The target is a PAS domain S-box protein from a Bacteroidota bacterium.

Target sequence: MDLEILKIKLAESQKKQKELESQVEELSDFIENASLPLHWVNGSGIIIWANKVELDFLGYSKEEYVGKHISNFHADKNIIEDIMTRLIKKETLKNYPAKLKCKNGKIKPVLINSNVFWKEDKFIHTRCFTRDISELQKLEERKVEQILALENKNRALKLENASLKQDLNFIKNN

Starting minibinder sequence: SEEEEKYDKAKKIWEKMSDKIDEIFDKFFDGDDIGDMSEEEKKELKKMFKELQDMQSDLQEVLAQ

In silico complex, binder last:
Amino acid sequence: MDLEILKIKLAESQKKQKELESQVEELSDFIENASLPLHWVNGSGIIIWANKVELDFLGYSKEEYVGKHISNFHADKNIIEDIMTRLIKKETLKNYPAKLKCKNGKIKPVLINSNVFWKEDKFIHTRCFTRDISELQKLEERKVEQILALENKNRALKLENASLKQDLNFIKNN
Amino acid sequence: SEEEEKYDKAKKIWEKMSDKIDEIFDKFFDGDDIGDMSEEEKKELKKMFKELQDMQSDLQEVLAQ
């Protein structure tokens, strides 16, 4: 093979490798900064990756979160055990309710969407989206509180009307 | 009432976001490694995440009113 041909082929291969590396970095950066918390867990329950939104959501540094067992961050051990059991059985989780522990001690209600990436029948890792439902729960609670307040006011008005009707009847008859 | 309208608006945005998350999950996270995606699939995934980000911004705006 001619030396000049080998040099051209090497240069082309190196350029293609750099283009692939740039594409991988761009996609990783986009997912890292996506609008939703996202994390991956291996078959042993160890968090192997989390995006920046996930870390910010829970308040952990990468070093405090990645490499740790996922159960450390669930408020209910039975829930995370059920999640892992279903995922091992190749179930897809959609809007699965859970509660996650933040670094500041808060417990956040979430919905989890998750499945497992399998390769040659081996559990490689989960792909988990986490949705914070704290604000929607607060809106629901305020709506319930308003309904209860209106029901109490209506009850009070009914009692006042009954009392006024009794007073009117007394006046009319005396 | 204004509070009931705010709640309904927020809930509709939340449901649209949930539908988009399911679509992303079913289309791109149902099978092979993300690294095996074509350039067209990567572009579509970026677009769908951008749409989701826009919906999250809309939700935050409603909640701040």
């Amino acid at each position: 093979m001619d030396l000049e041909i080998l040099k051209i082929k090497l240069a082309e291969s190196q350029k293609k490798q750099k283009e692939l590396e740039s594409q991988v970095e761009e996609l990783s950066d986009f997912i890292e900064n996506a609008s939703l918390p996202l994390h991956w867990v291996n078959g042993s329950g160890i968090i192997i990756w989390a995006n920046k939104v996930e870390l910010d959501f829970l308040g952990y540094s990468k070093e405090e979160y990645v490499g740790k067992h996922i159960s450390n961050f669930h408020a209910d051990k039975n829930i995370i055990e059920d999640i892992m059991t279903r995922l091992i059985k190749k179930e897809t989780l959609k809007n699965y309710p859970a509660k996650l522990k933040c670094k500041n001690g808060k417990i956040k209600p979430v919905l989890i969407n998750s499945n497992v990436f399998w390769k040659e029948d081996k559990f490689i890792h989960t792909r988990c989206f986490t949705r914070d439902i704290s604000e929607l729960q607060k809106l629901e609670e305020r709506k319930v509180e308003q309904i209860l307040a209106l029901e109490n006011k209506n009850r009070a008005l009914k009692l006042e009307n009954a009392s006024l009707k009794q007073d009117l009847n007394f006046i009319k008859n005396n | 009432s204004e509070e009931e309208e705010k709640y309904d608006k927020a809930k509709k945005i939340w449901e649209k976001m949930s539908d988009k998350i399911d679509e992303i999950f079913d289309k791109f996270f149902d099978g092979d490694d993300i690294g095996d995606m074509s350039e067209e699939e990567k572009k579509e995934l970026k677009k769908m995440f951008k749409e989701l980000q826009d919906m999250q911004s809309d939700l935050q705006e409603v909640l701040a009113q």

All the structures and effects described here come from computation, and none is measured.

Trial 1 makes the substitution Q53D in the binder's second helix, where Gln53 rests against Ser35 in a target loop. Predicted binding is essentially unchanged, and the starting design remains the baseline. Asp53 hydrogen bonds to the side chain and backbone of Ser35, while the salt bridge from binder Lys46 to target Glu26 disappears. The gain and loss may cancel.

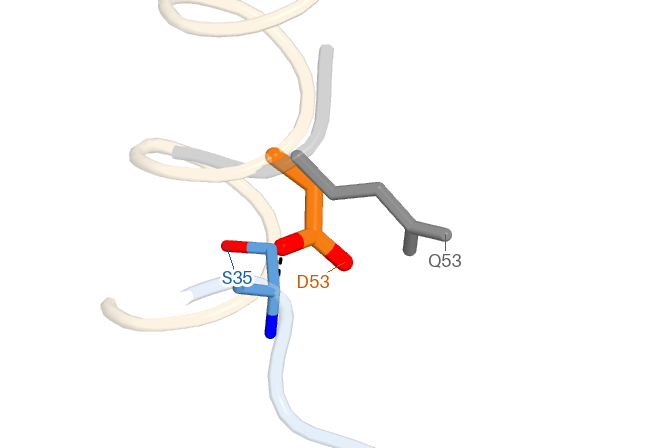
Q53D beside target Ser35, with the old side chain in gray, the new one in orange and target residues in blue. The close-ups each come from a single predicted structure, whose polar contacts are dashed; the text follows the consensus of the predictions, so the two can differ.

Trial 2 combines I21L, F25I, D33Q and L45M. In the first helix, Ile21 packs against target Leu36, Phe129 and Arg131, and Phe25 against Thr92, Asn113, Ser114, Asn115 and Phe129. Loop residue Asp33 touches target Phe117, and Leu45 in the second helix grazes Phe30. The set is predicted to diminish binding and is dropped. The variant cannot be placed reliably on the target. Isoleucine may cover the strands less well than a phenyl ring, but no substitution is isolated.

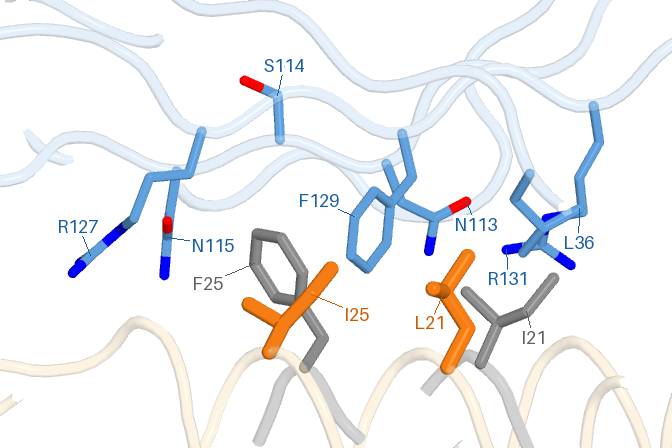
F25I and I21L near target Leu36, Asn113, Asn115, Phe129 and Arg131.

Trial 3 tests Y7E in the first helix, where Tyr7 lies against Leu139, Glu140 and Lys143 of a target helix. Glutamate is predicted to diminish binding, so Tyr7 stays. The variant's position on the target is uncertain. Likely causes are the loss of a ring that covers Leu139 and the arrival of a negative charge near Glu140.

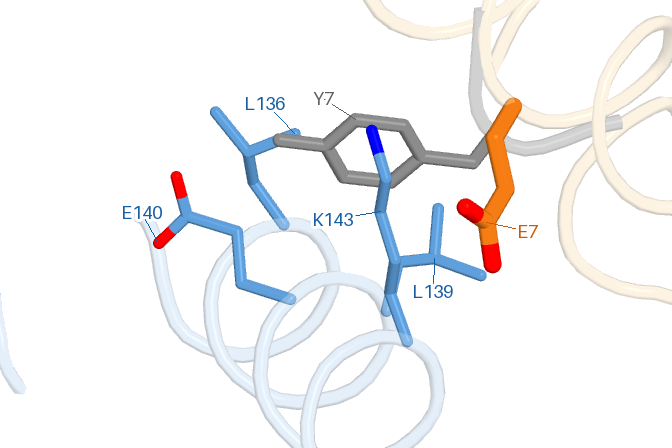
Y7E, laid onto the earlier design's pose, with target Leu136, Leu139, Glu140 and Lys143.

Trial 4 alters the first helix with E3Y, A10K, K11L and S18M. Glu3 forms a salt bridge with target Arg142 and touches Gln146, and Ser18 hydrogen bonds to Arg131. Ala10 and Lys11 only brush target Leu139 and Leu136, respectively. Together the substitutions are predicted to diminish binding, and the baseline stands. No dependable pose emerges. Tyrosine cannot form the salt bridge and methionine lacks serine's hydroxyl, though the cost could lie with any of the four.

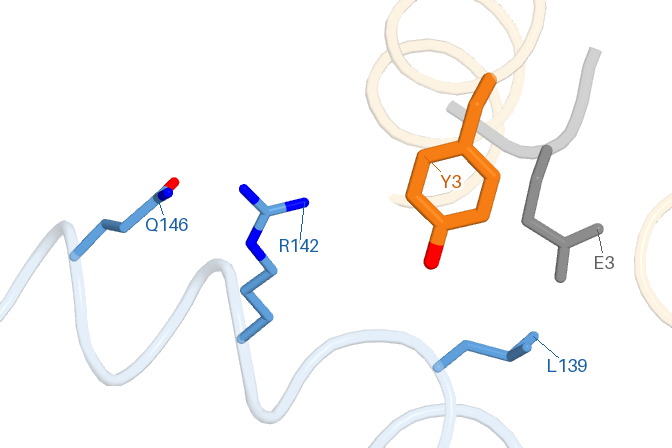
E3Y near target Leu139, Arg142 and Gln146.

Trial 5 brings together M17K and D22L in the first helix and E39Y and K46H in the second. Met17 lightly touches target Arg131, Asp22 hydrogen bonds to Asn113, Glu39 grazes Gln23, and Lys46 pairs with Glu26 while lying on Phe30. This combination is expected to diminish binding and is not kept. Its docking is too uncertain to read contacts from. Lysine may repel Arg131, and leucine cannot replace aspartate's hydrogen bond, but these effects cannot be separated.

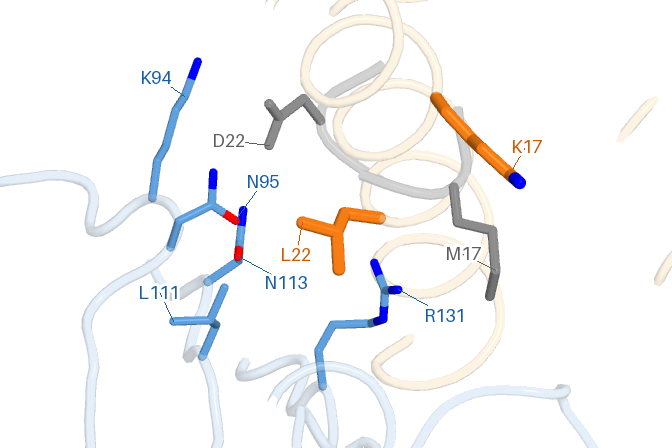
D22L and M17K, laid onto the earlier design's pose, near target Lys94, Asn113 and Arg131.

Trial 6 pairs Y7D with D26W, both in the first helix. Tyr7 sits on target Leu139, Glu140 and Lys143, and Asp26 makes a salt bridge with Lys94. The prediction is for diminished binding, so neither is carried forward. Again the complex has no trustworthy arrangement. The result fits trial 3, where another acid replaces the ring at position 7, although losing the salt bridge could also contribute.

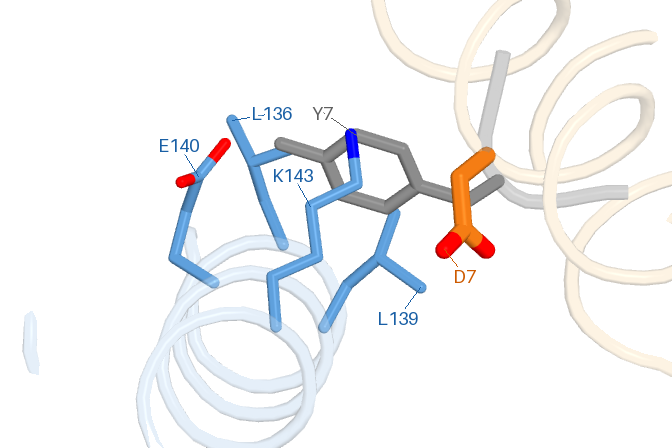
Y7D among target Leu136, Leu139, Glu140 and Lys143.

Trial 7 makes I34L in the loop between the binder's helices, where Ile34 packs against target Leu27 and Ile31. The swap leaves predicted binding about level, and the baseline keeps isoleucine. Leu34 gives up that packing and just reaches target Trp40, which suggests that the design depends little on the exact fit here.

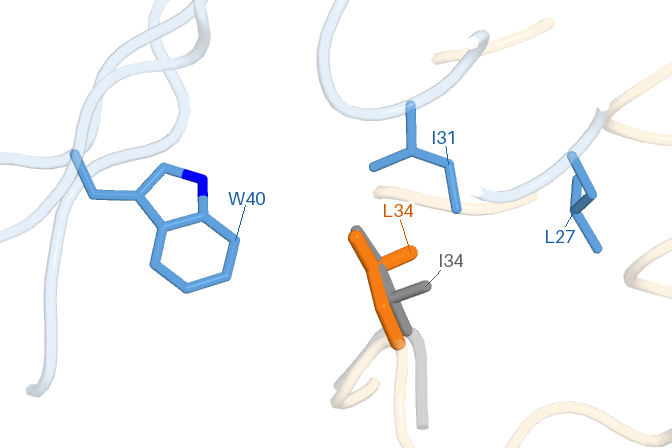
I34L with target Leu27, Ile31 and Trp40.

Trial 8 tries K42S in the second helix, where Lys42 has only faint contact with target Gln23 and Leu27. No real change in binding is predicted, and the substitution is set aside. Ser42 still skims Leu27. The lysine probably contributes too little for its removal to matter.

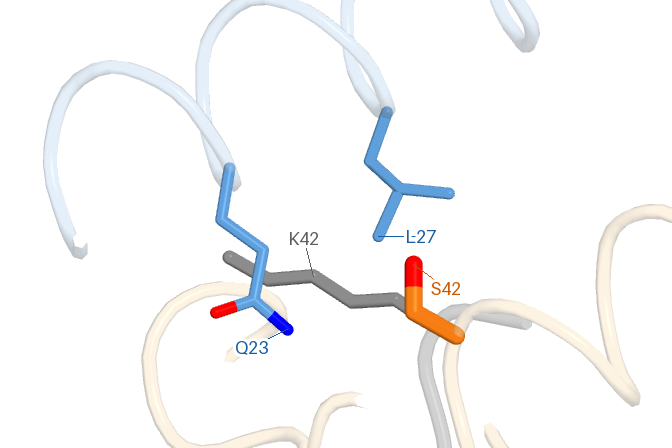
K42S facing target Gln23 and Leu27.

Trial 9 combines W14Y, D32W, I34L and E39D. Trp14 in the first helix packs against target Arg131, Asp132, Ile133 and Leu136. In the loop, the backbone of Asp32 hydrogen bonds to target Arg127, and Ile34 lies on Leu27 and Ile31. Glu39 grazes target Gln23. The four together are predicted to boost binding, and all enter the baseline.

Tyr14 retains most of the packing, hydrogen bonds to the backbone of target Asp132, and bonds through its own backbone to Arg131. Trp32 brushes target Trp40, Leu34 settles on Val24 and Leu27, and Asp39 stays marginal. Elsewhere, binder Asp22 gains a salt bridge with target Lys94, and binder Ser18 loses its bond to Arg131. Tyrosine's mix of packing and hydrogen bonding is a plausible cause, but it is not tested alone.

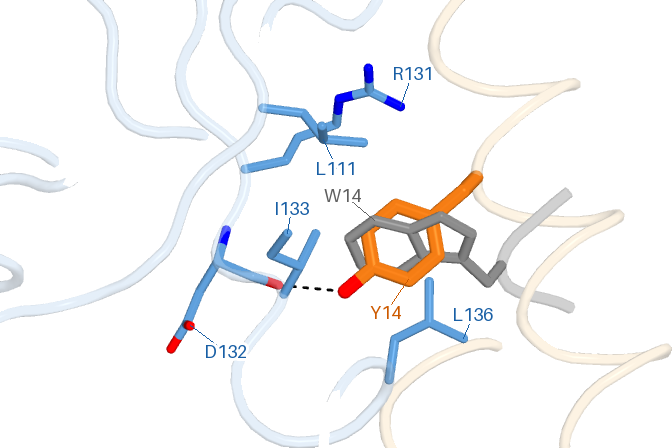
W14Y with target Leu111, Arg131, Asp132, Ile133 and Leu136.

Trial 10 makes F25Y in the first helix. Phe25 now lies across the target's strands, on Asn113, Ser114, Asn115, Arg127 and Phe129. The added hydroxyl is predicted to diminish binding sharply, and phenylalanine is retained. The variant has no credible placement. The ring probably occupies a snug site where a hydroxyl would clash or be buried without a partner.

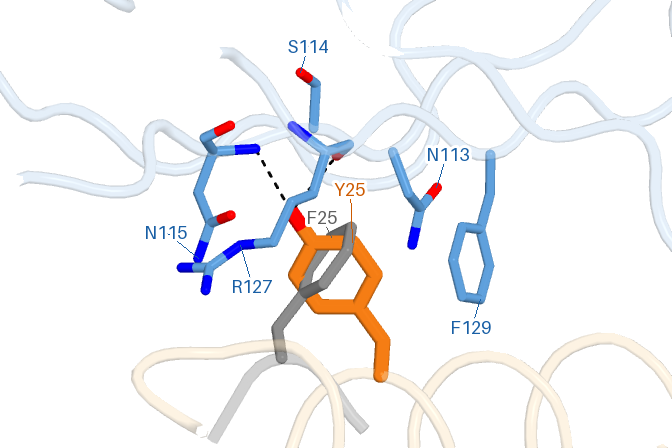
F25Y over target Asn113, Ser114, Asn115, Arg127 and Phe129.

Trial 11 tests L63Y near the end of the second helix, where Leu63 touches target Glu135. Tyrosine is predicted to boost binding and joins the baseline. It keeps the Glu135 contact and extends to Leu139, so the larger ring likely covers more of this helix's nonpolar surface. Binder Glu3 and Tyr7 also regain contact with target Gln146 and Lys143, respectively, while the salt bridge from binder Asp22 to Lys94 lapses.

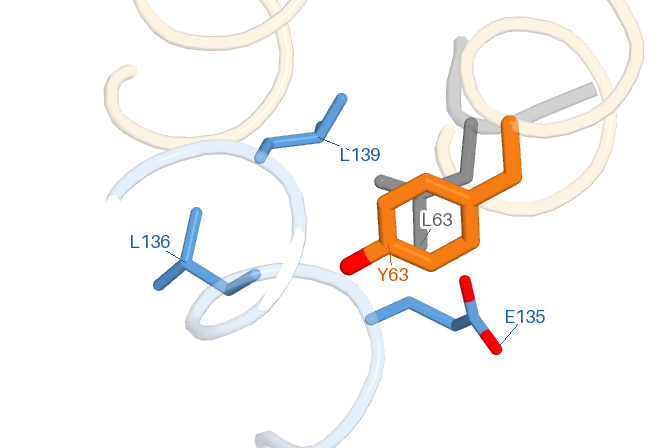
L63Y beside target Glu135, Leu136 and Leu139.

Trial 12 makes D22E in the first helix, where Asp22 rests against Lys94 in a target loop. A boost in binding is predicted, and the baseline takes on Glu22. It stays against Lys94 and hydrogen bonds to target Asn113. Nearby, binder Asp19 forms a salt bridge with Lys94, and binder Ser18 switches its hydrogen bond from Arg131 to Asn113. The longer acid may let this stretch of helix fit the polar patch better.

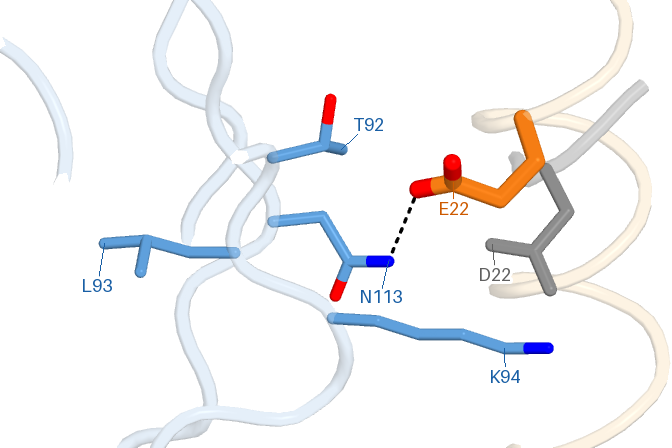
D22E near target Thr92, Leu93, Lys94 and Asn113.

Trial 13 tries M17Q in the first helix, where Met17 now packs against target Leu36 and Arg131. This substitution is predicted to boost binding and is carried forward. Gln17 keeps only the Arg131 contact, and binder Glu22 loses its hydrogen bond to Asn113. The contacts do not explain the gain, although a neutral amide is a reasonable neighbor for arginine.

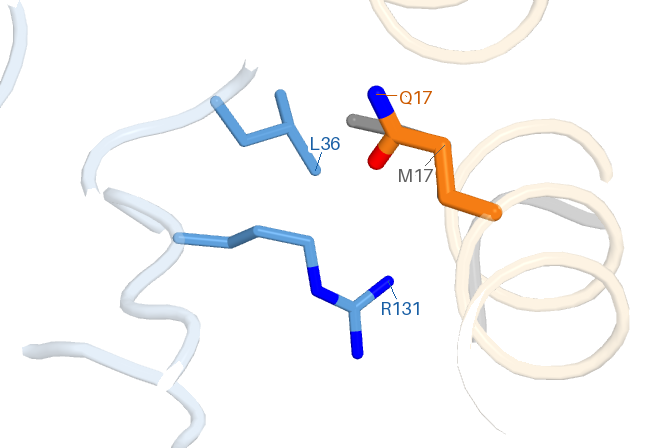
M17Q with target Leu36 and Arg131.

Trial 14 pairs L45P with Y63I in the second helix. Leu45 grazes target Phe30, while Tyr63 packs on Glu135 and Leu139 and by now hydrogen bonds to the backbone of Leu136. The pair is predicted to diminish binding, and the baseline is unchanged. Pro45 makes no lasting contact, and Ile63 touches only Glu135. Losing tyrosine's reach fits trial 11, but proline may also distort the helix.

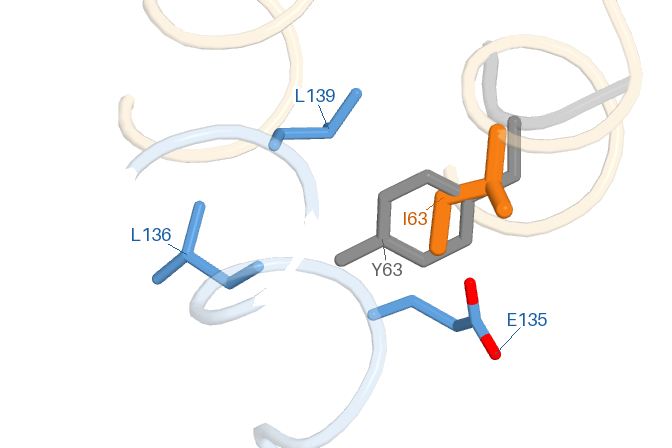
Y63I beside target Glu135, Leu136 and Leu139.

Trial 15 makes E3D near the binder's N-terminus, where Glu3 currently lies against target Arg142. Binding is predicted to hold roughly steady, and Glu3 stays. Asp3 forms a salt bridge with Arg142 and touches Leu139, while binder Ser1 loses a hydrogen bond to target Gln146. Either acid seems to serve at this edge of the interface.

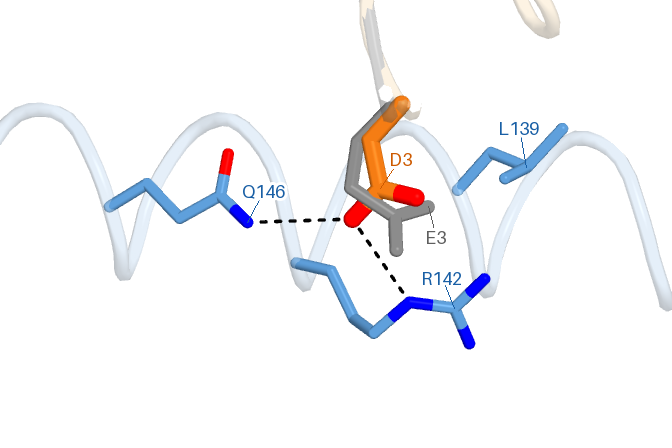
E3D near target Leu139, Arg142 and Gln146.

Trial 16 tests K9Q in the first helix, where Lys9 has no consistent contact with the target. The predicted effect on binding is negligible, and lysine remains. Gln9 does not engage the target either, so the position probably faces solvent.

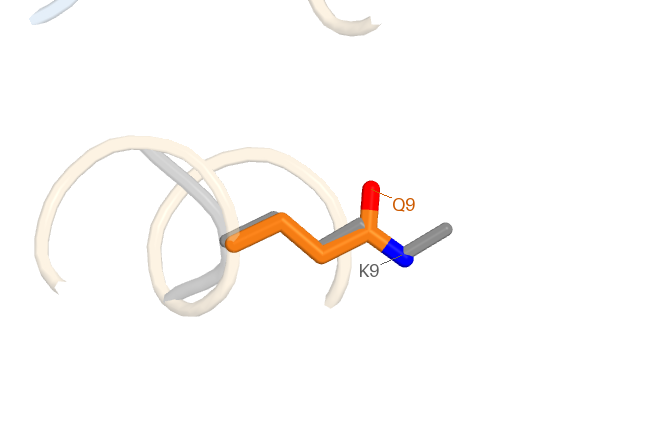
K9Q, with no target residue close enough to be drawn.

Trial 17 combines F29K in the loop with K42R in the second helix. The backbone of Phe29 hydrogen bonds to target Arg127, and Lys42 now makes no persistent contact. Together they are predicted to boost binding, and the variant becomes the baseline. Lys29 only skims target Phe117 and Arg127, whereas Arg42 packs on Val24 and Leu27. Binder Gln17 gains a hydrogen bond to Arg131, and binder Lys46 recovers its salt bridge with Glu26. Arginine's long side chain may help cover the target helix, though neither substitution is isolated.

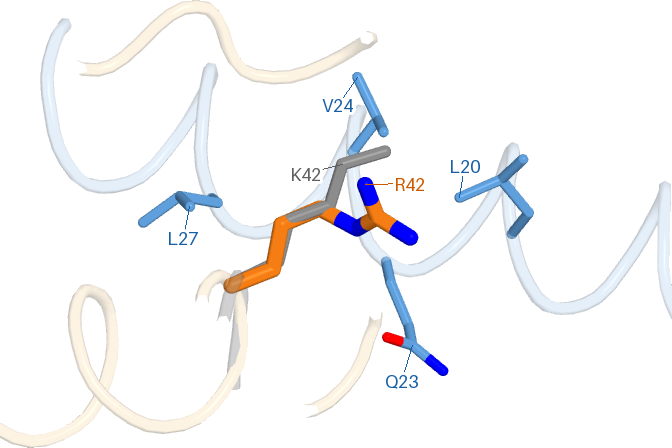
K42R with target Leu20, Gln23, Val24 and Leu27.

The design from trial 17 is the best overall, with a confidently modelled interface and far better predicted binding than the start. It carries W14Y, M17Q, D22E, F29K, D32W, I34L, E39D, K42R and L63Y.

Final sequence: SEEEEKYDKAKKIYEKQSDKIEEIFDKFKDGWDLGDMSDEERKELKKMFKELQDMQSDLQEVYAQ

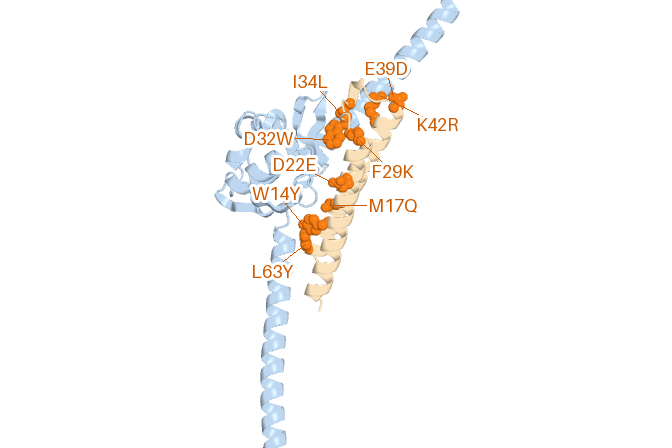
The whole final complex, with the target in pale blue, the binder in pale orange and side chains that differ from the start as orange spheres.

The predictions favor a binder that lays aromatic rings on the target's strands and on its helix around Leu136 and Leu139. Binder position 25 prefers phenylalanine over the strands, with Ile21, Trp32, Phe49 and Leu52 joining it around target Phe129. Tyrosine suits binder positions 7 and 63, both against target Leu139. Tyrosine at 14 packs on target Ile133 and Leu136 and bonds to the nearby backbone, though its support comes from a combined trial.

Around these rings, the predictions favor polar side chains: glutamine at binder position 17 beside target Arg131, glutamate at 22 beside Lys94, and either acid at 3 beside Arg142. In the final model, the target's Val24 and Leu27 are covered by binder Leu34 and Arg42, neither of which shows a benefit in isolation.

The clearest substitutions to avoid are tyrosine at binder position 25 and an acid at 7. Proline at 45 and isoleucine at 63 are disfavored at least as a pair. An added hydrogen bond is not enough on its own, as Asp53 shows, and changing a residue away from the target, such as Lys9, brings no predicted benefit.